The starting design is a 63-residue minibinder modelled against coenzyme F420 hydrogenase subunit delta from Methanothermobacter thermautotrophicus. It lays its second helix across several target loops and part of a target helix, while its first helix makes only light contact. All the structures and binding effects described here are computed, not measured.

Target sequence: MPYDAEILVVGCGNILFKDDGFGPEVIKALEEYFKDREKPDNVMFIDAGTGGPHFVFSLPHEEWKKMIVVDVVEFNAEPGTLRKFDVTEIPKGSYENMHTWPVSQPLHELSEKIDVVVIGCKPKEISAPNVEMGLTPPVKKAIPRAIQMILDEIGVSK

Starting binder: MSRFERAVEGVIKALRESKGADERELRRILEQGLEYVFPLLPPSGDREAVREALEEVKEEVRQ

At one end of helix 2, binder Arg24, Glu25 and Arg28 form salt bridges with target Glu31, Lys28 and Glu25, respectively. Midway, binder Gln32 rests against target Asn14 and Ile15. Farther along, binder Glu35 hydrogen-bonds to target Thr50 and Gly51, and binder Tyr36 meets target Phe17 and Val131. Binder Ala14 and Ile29 both touch target Met133. Each variant is made from, and compared with, the best design so far, called the baseline.

For this binder, Gly10→Ile with Ile29→Met is predicted to hinder binding severely. Gly10 only grazes target Val131, and Ile29 lies against target Met133. The variant has no reliable pose, so its contacts cannot explain the loss or assign it to either mutation.

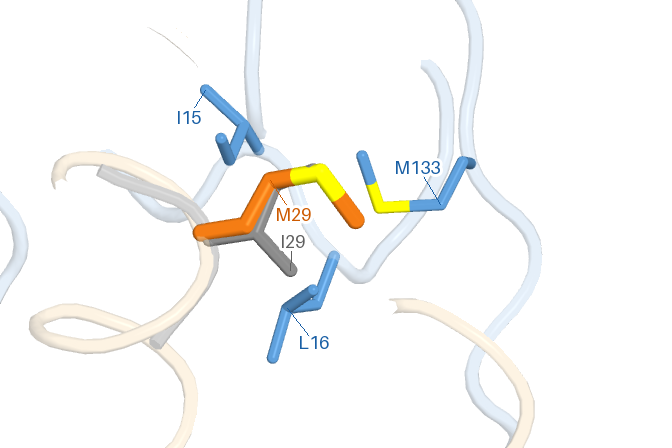
Ile29→Met near target Ile15, Leu16 and Met133, with the old side chain gray, the new one orange and target residues blue. These views use one predicted model apiece and draw its polar contacts as dashes; the text follows the consensus of the predictions, so the two can differ.

After Arg28→Tyr and Gly33→Tyr, predicted affinity is much lower. The charge that pairs with target Glu25 disappears, and a large ring replaces a glycine close to target Leu16. Either could matter, but the model cannot place this variant confidently.

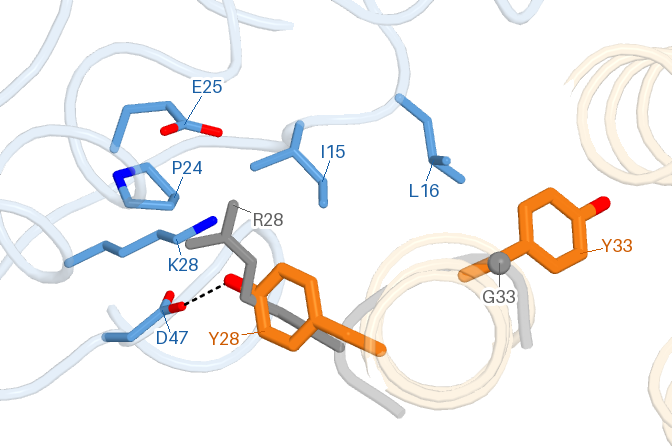
Arg28→Tyr and Gly33→Tyr with target Ile15, Leu16, Glu25 and Asp47.

With Arg28→Gln and Tyr36→Phe, the modelled association seems to hold. Gln28 stays against target Ile15, trading the bonds to target Glu25 and Pro24 for a hydrogen bond to target Asp47. Phe36 lies against target Pro129 instead of hydrogen-bonding to it. Gains and losses may cancel, and the starting design remains the baseline.

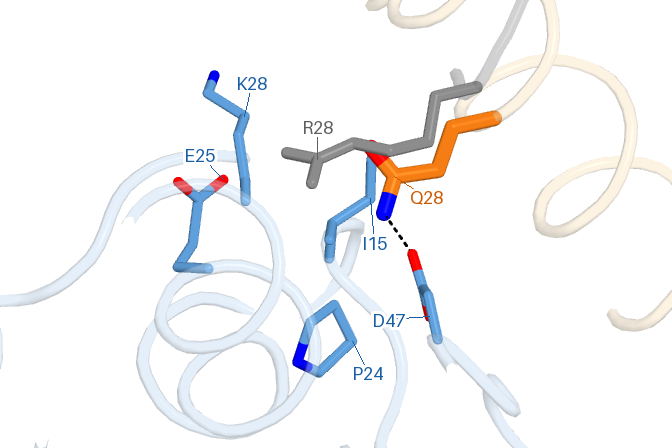
Arg28→Gln among target Ile15, Pro24, Glu25 and Asp47.

Under Ala14→Met and Ile29→Trp, computed binding is far worse. Both original residues touch target Met133, so enlarging them together may overfill that space. With no dependable pose, this is only an inference.

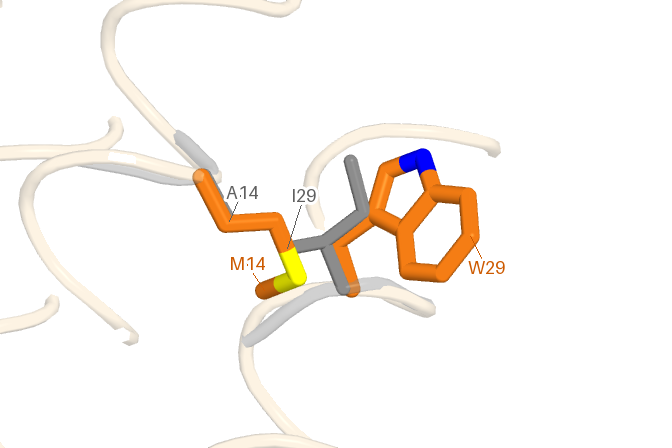
Ala14→Met and Ile29→Trp, with the old binder overlaid on the new pose.

Arg28→Met alone likely makes a much poorer binder, by prediction. Methionine could still offer a greasy surface to target Ile15, but cannot replace arginine's salt bridge to target Glu25 or hydrogen bond to the target Pro24 backbone. No convincing pose emerges, which suggests that the polar tip matters.

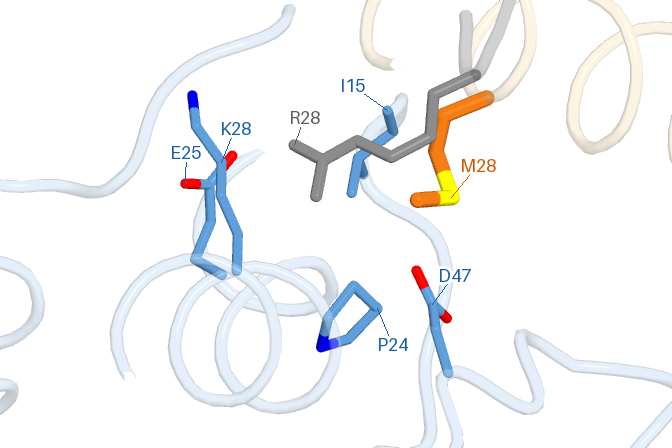
Arg28→Met beside target Ile15, Pro24 and Glu25.

Of Glu25→Asp, no real effect on affinity is expected. The shorter acid keeps the salt bridge to target Lys28 and escapes the like charge of target Glu25, but binder Arg28 loses its bond to target Pro24. The baseline is unchanged.

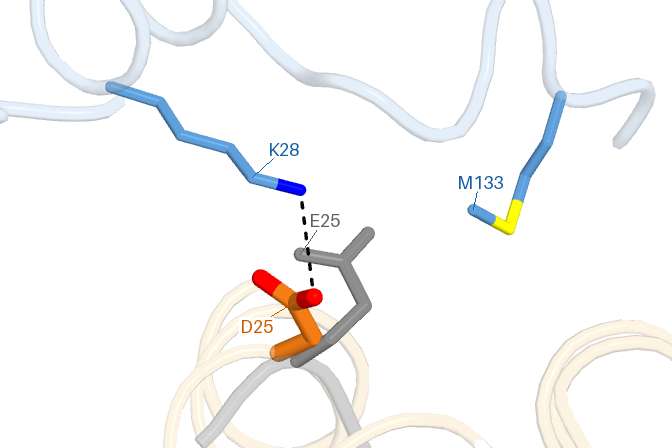
Binder Glu25→Asp with target Lys28 and Met133.

For this binder, Glu25→Asp with Glu35→Asp is predicted to be binding-neutral. Asp25 behaves as before, while Asp35 gives up the hydrogen bonds to target Thr50 and Gly51 and merely brushes target Gly49. New contacts, binder Gln32 with target Gly49 and binder Tyr36 with target Met98, may compensate. The pair is not adopted.

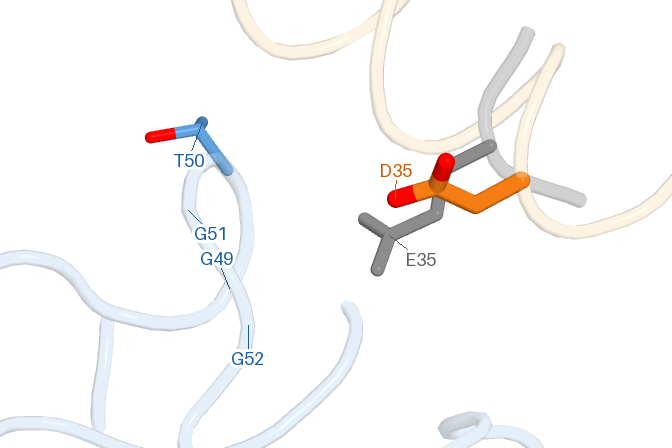
Glu35→Asp beside target Gly49, Thr50, Gly51 and Gly52.

After Val11→Ile and Glu35→His, computed affinity is lower. Ile11 makes fuller contact with target Val131, but His35 hardly reaches target Thr50 and loses the glutamate's hydrogen bonds. Loop amides and hydroxyls generally suit a carboxylate, so its removal is a plausible cause, though not one tested alone.

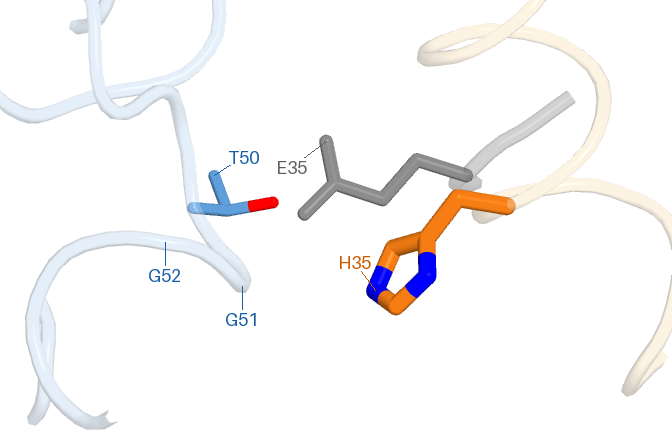
Glu35→His near target Thr50, Gly51 and Gly52.

With Tyr36→Phe alone, the predicted association seems to improve. The ring keeps target Phe17 and Val131, and exchanges a hydrogen bond to the target Pro129 backbone for packing against that residue. This largely nonpolar patch apparently has little use for the hydroxyl. Phe36 enters the baseline, and its benefit hints that Gln28 carried a cost when the two were paired.

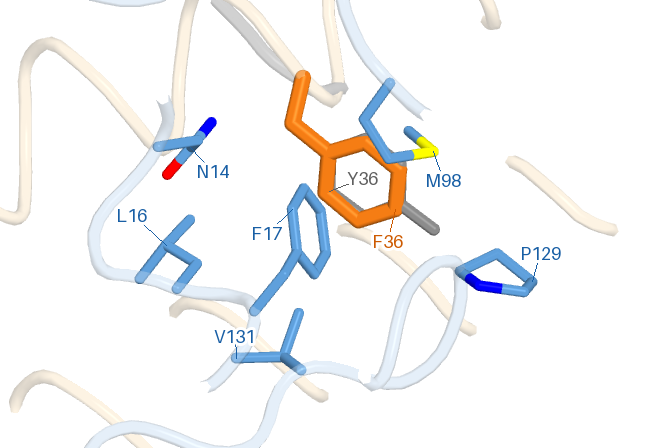
Tyr36→Phe among target Leu16, Phe17, Pro129 and Val131.

Under Ser18→Asp and Gln32→Tyr, modelled binding is far worse. One mutation puts a charge near nonpolar target Met133, and the other replaces the glutamine that hydrogen-bonds to the target Ile15 backbone. The pose is too uncertain to show which matters.

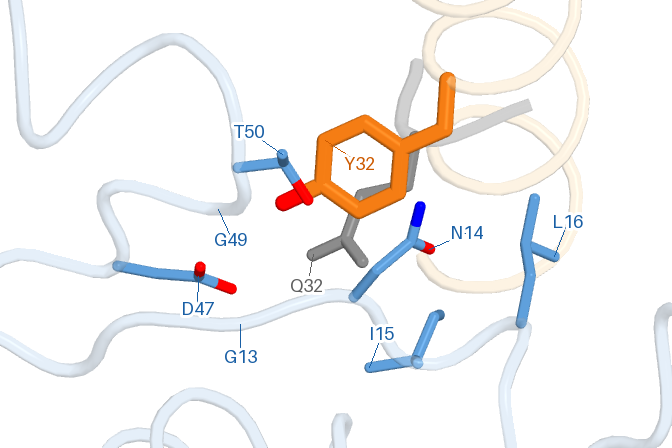
Gln32→Tyr with target Asn14, Ile15, Asp47 and Gly49.

Arg24→Ile with Gly33→Gln is predicted to give a much poorer binder than the baseline. Isoleucine cannot keep the salt bridge to target Glu31, and glutamine adds bulk near target Leu16. Both variants that enlarge Gly33 lack a trustworthy pose, so space may be tight there, although each carries another mutation.

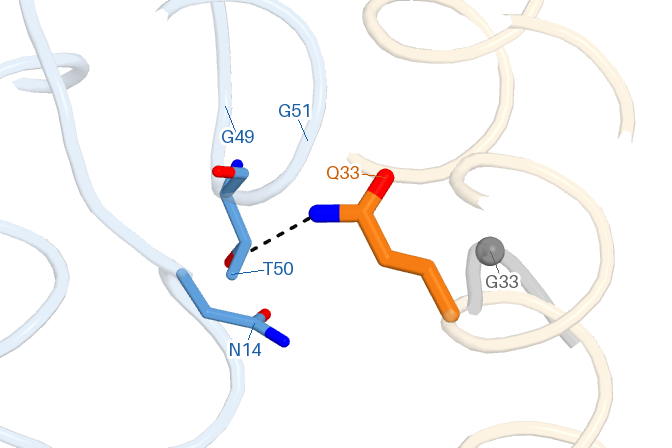
Gly33→Gln near target Asn14, Gly49, Thr50 and Gly51, with the old binder overlaid on the new pose.

The expected effect of Glu25→Asp with Gln32→His on affinity is strongly beneficial. Asp25 again pairs with target Lys28 while avoiding target Glu25. His32 preserves the glutamine's contacts with target Asn14 and Ile15, reaches target Pro24, and hydrogen-bonds to target Asp47. Binder Glu35 also settles against target Gly49. Since Asp25 alone was neutral earlier, the compact, polar histidine ring probably supplies most of the gain. Both mutations join the baseline.

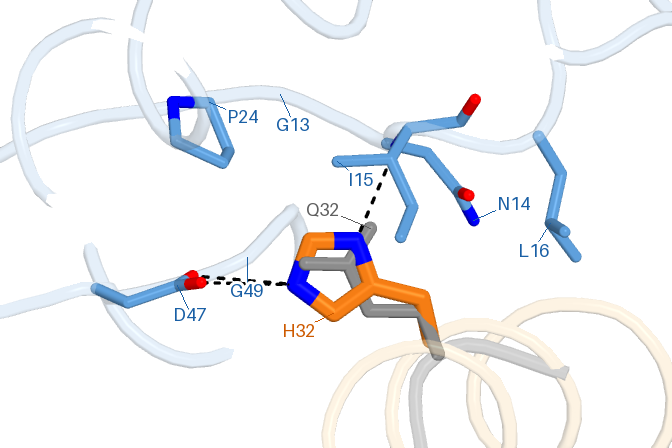
Gln32→His among target Asn14, Ile15, Pro24 and Asp47.

For this binder, Arg24→His with Phe36→Ile is computed to be binding-neutral. His24 loses the salt bridge to target Glu31. Ile36 keeps target Phe17 and Val131 and exchanges target Pro129 for target Asn14 and Leu16, suggesting that this patch accepts an aliphatic side chain too. Neither mutation is kept.

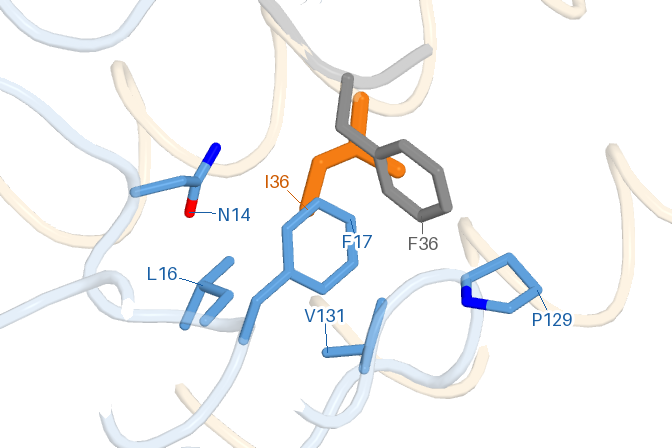
Phe36→Ile with target Asn14, Leu16, Phe17, Pro129 and Val131.

After Arg28→Glu, predicted affinity is lower. The reversed charge gains a salt bridge to target Lys28 but sits near target Glu25 and Asp47, and binder His32 loses its bond to that aspartate. Repulsion from the target's acids probably outweighs the new pairing.

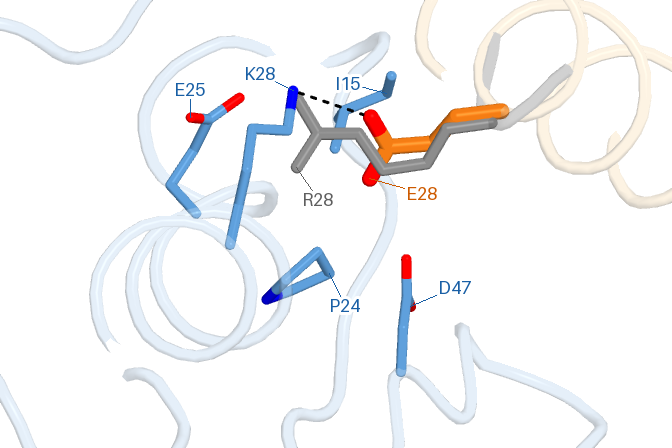
Arg28→Glu near target Ile15, Glu25, Lys28 and Asp47.

With Arg24→Trp and Asp25→Ile, the modelled association seems to deteriorate sharply. The salt bridges to target Glu31 and Lys28 give way to simple packing against that lysine. Binder Ala14 also leaves target Met133, and binder Arg28 shifts from target Ile15 and Pro24 toward target Asp47. The charged pair may therefore help position the whole binder.

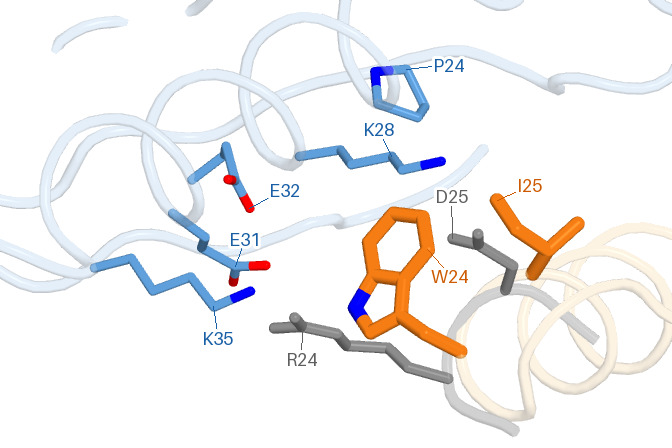
Arg24→Trp and Asp25→Ile beside target Lys28 and Glu31.

Under Arg28→Trp and His32→Tyr, predicted binding is far worse. Both rings spread over the target and hydrogen-bond to its Asp47, yet the salt bridge to target Glu25 and the bonds to the target Pro24 and Ile15 backbones vanish. Broader contact appears to be a poor substitute for these well-placed polar interactions.

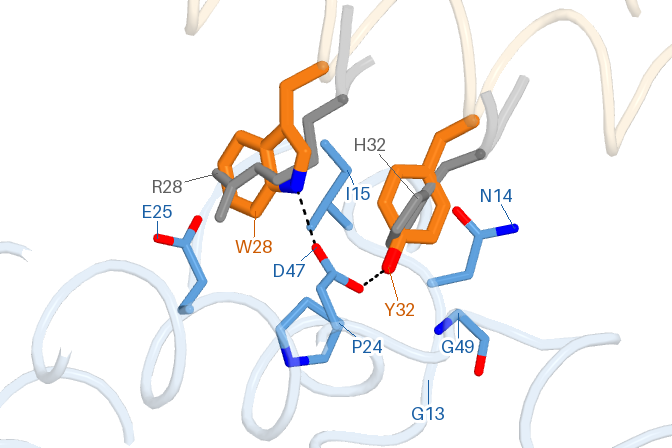
His32→Tyr and Arg28→Trp with target Ile15, Pro24, Glu25 and Asp47.

His32→Tyr with Glu35→His likely gives a poorer binder than the baseline, as modelled. Tyr32 keeps a bond to target Asp47 but again loses the one to the target Ile15 backbone, and binder Phe36 again leaves target Pro129. His35 hydrogen-bonds to target Gly49 in place of target Thr50. Either mutation could be responsible.

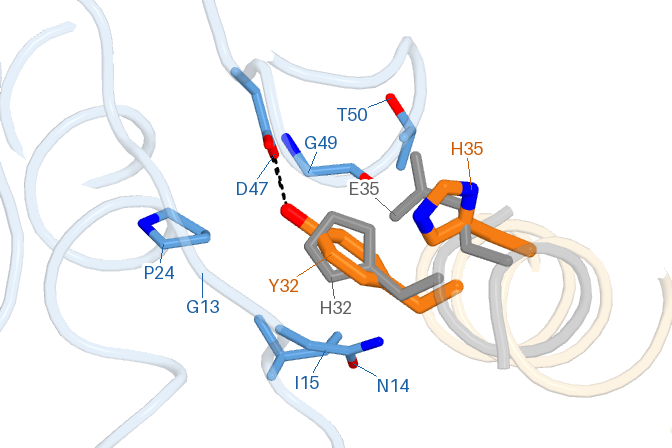
His32→Tyr and Glu35→His near target Ile15, Asp47, Gly49 and Thr50.

The expected effect of binder Glu31→Arg with Glu35→Asp on affinity is slightly beneficial. Binder Glu31 has no consistent partner, whereas Arg31 forms a salt bridge with target Asp47 and hydrogen-bonds to its backbone. Asp35 releases target Gly49 and the target Thr50 side chain, bonding instead to the backbone at both target Thr50 and Gly51. The new charge pair may explain the small gain, but Arg31 is never tested alone. Both mutations are kept.

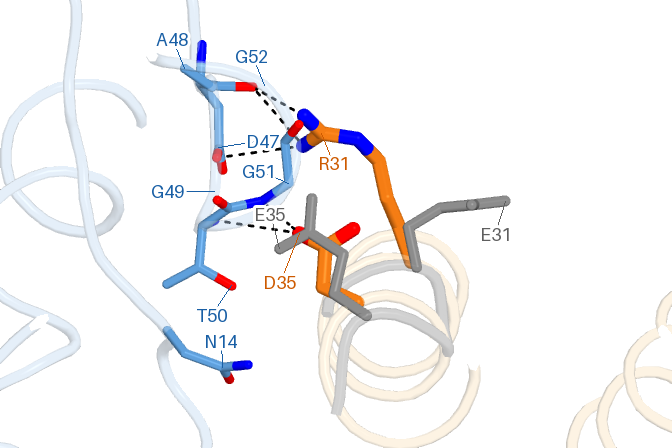
Binder Glu31→Arg and Glu35→Asp with target Asp47, Gly49, Thr50 and Gly51.

The best design overall thus carries Glu25→Asp, Glu31→Arg, Gln32→His, Glu35→Asp and Tyr36→Phe. Its interface is confidently modelled, and it is predicted to bind far better than the start.

Final binder: MSRFERAVEGVIKALRESKGADERDLRRILRHGLDFVFPLLPPSGDREAVREALEEVKEEVRQ

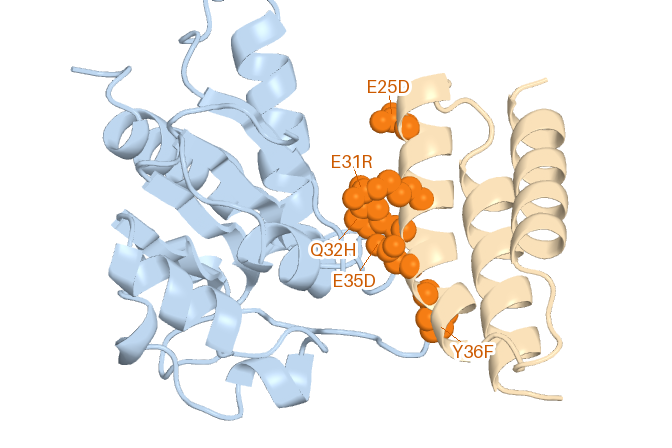
The final complex, with the target pale blue, the binder pale orange and side chains that differ from the start as orange spheres.

Against this target, the predictions favor a helix that is charged at one end, polar in the middle and hydrophobic at the other end. At the charged end, they favor an acid at binder position 25 for target Lys28 and arginine at position 28 for target Glu25 and the Pro24 backbone. Binder Arg24 pairs with target Glu31 but seems more replaceable. In the middle, histidine at position 32 links the target's Ile15 backbone to its Asp47, possibly helped by arginine at position 31. Beyond that, they favor an acid at position 35 for the target's Thr50 loop and a nonpolar side chain at position 36, with phenylalanine best supported, for target Phe17, Pro129 and Val131.

The predictions disfavor methionine or glutamate at binder position 28, and hydrophobic residues at positions 24 and 25 together. On the weaker evidence of paired mutations, they also argue against tyrosine at 32, histidine at 35, and extra bulk at binder Gly33 or where binder Ala14 and Ile29 meet target Met133.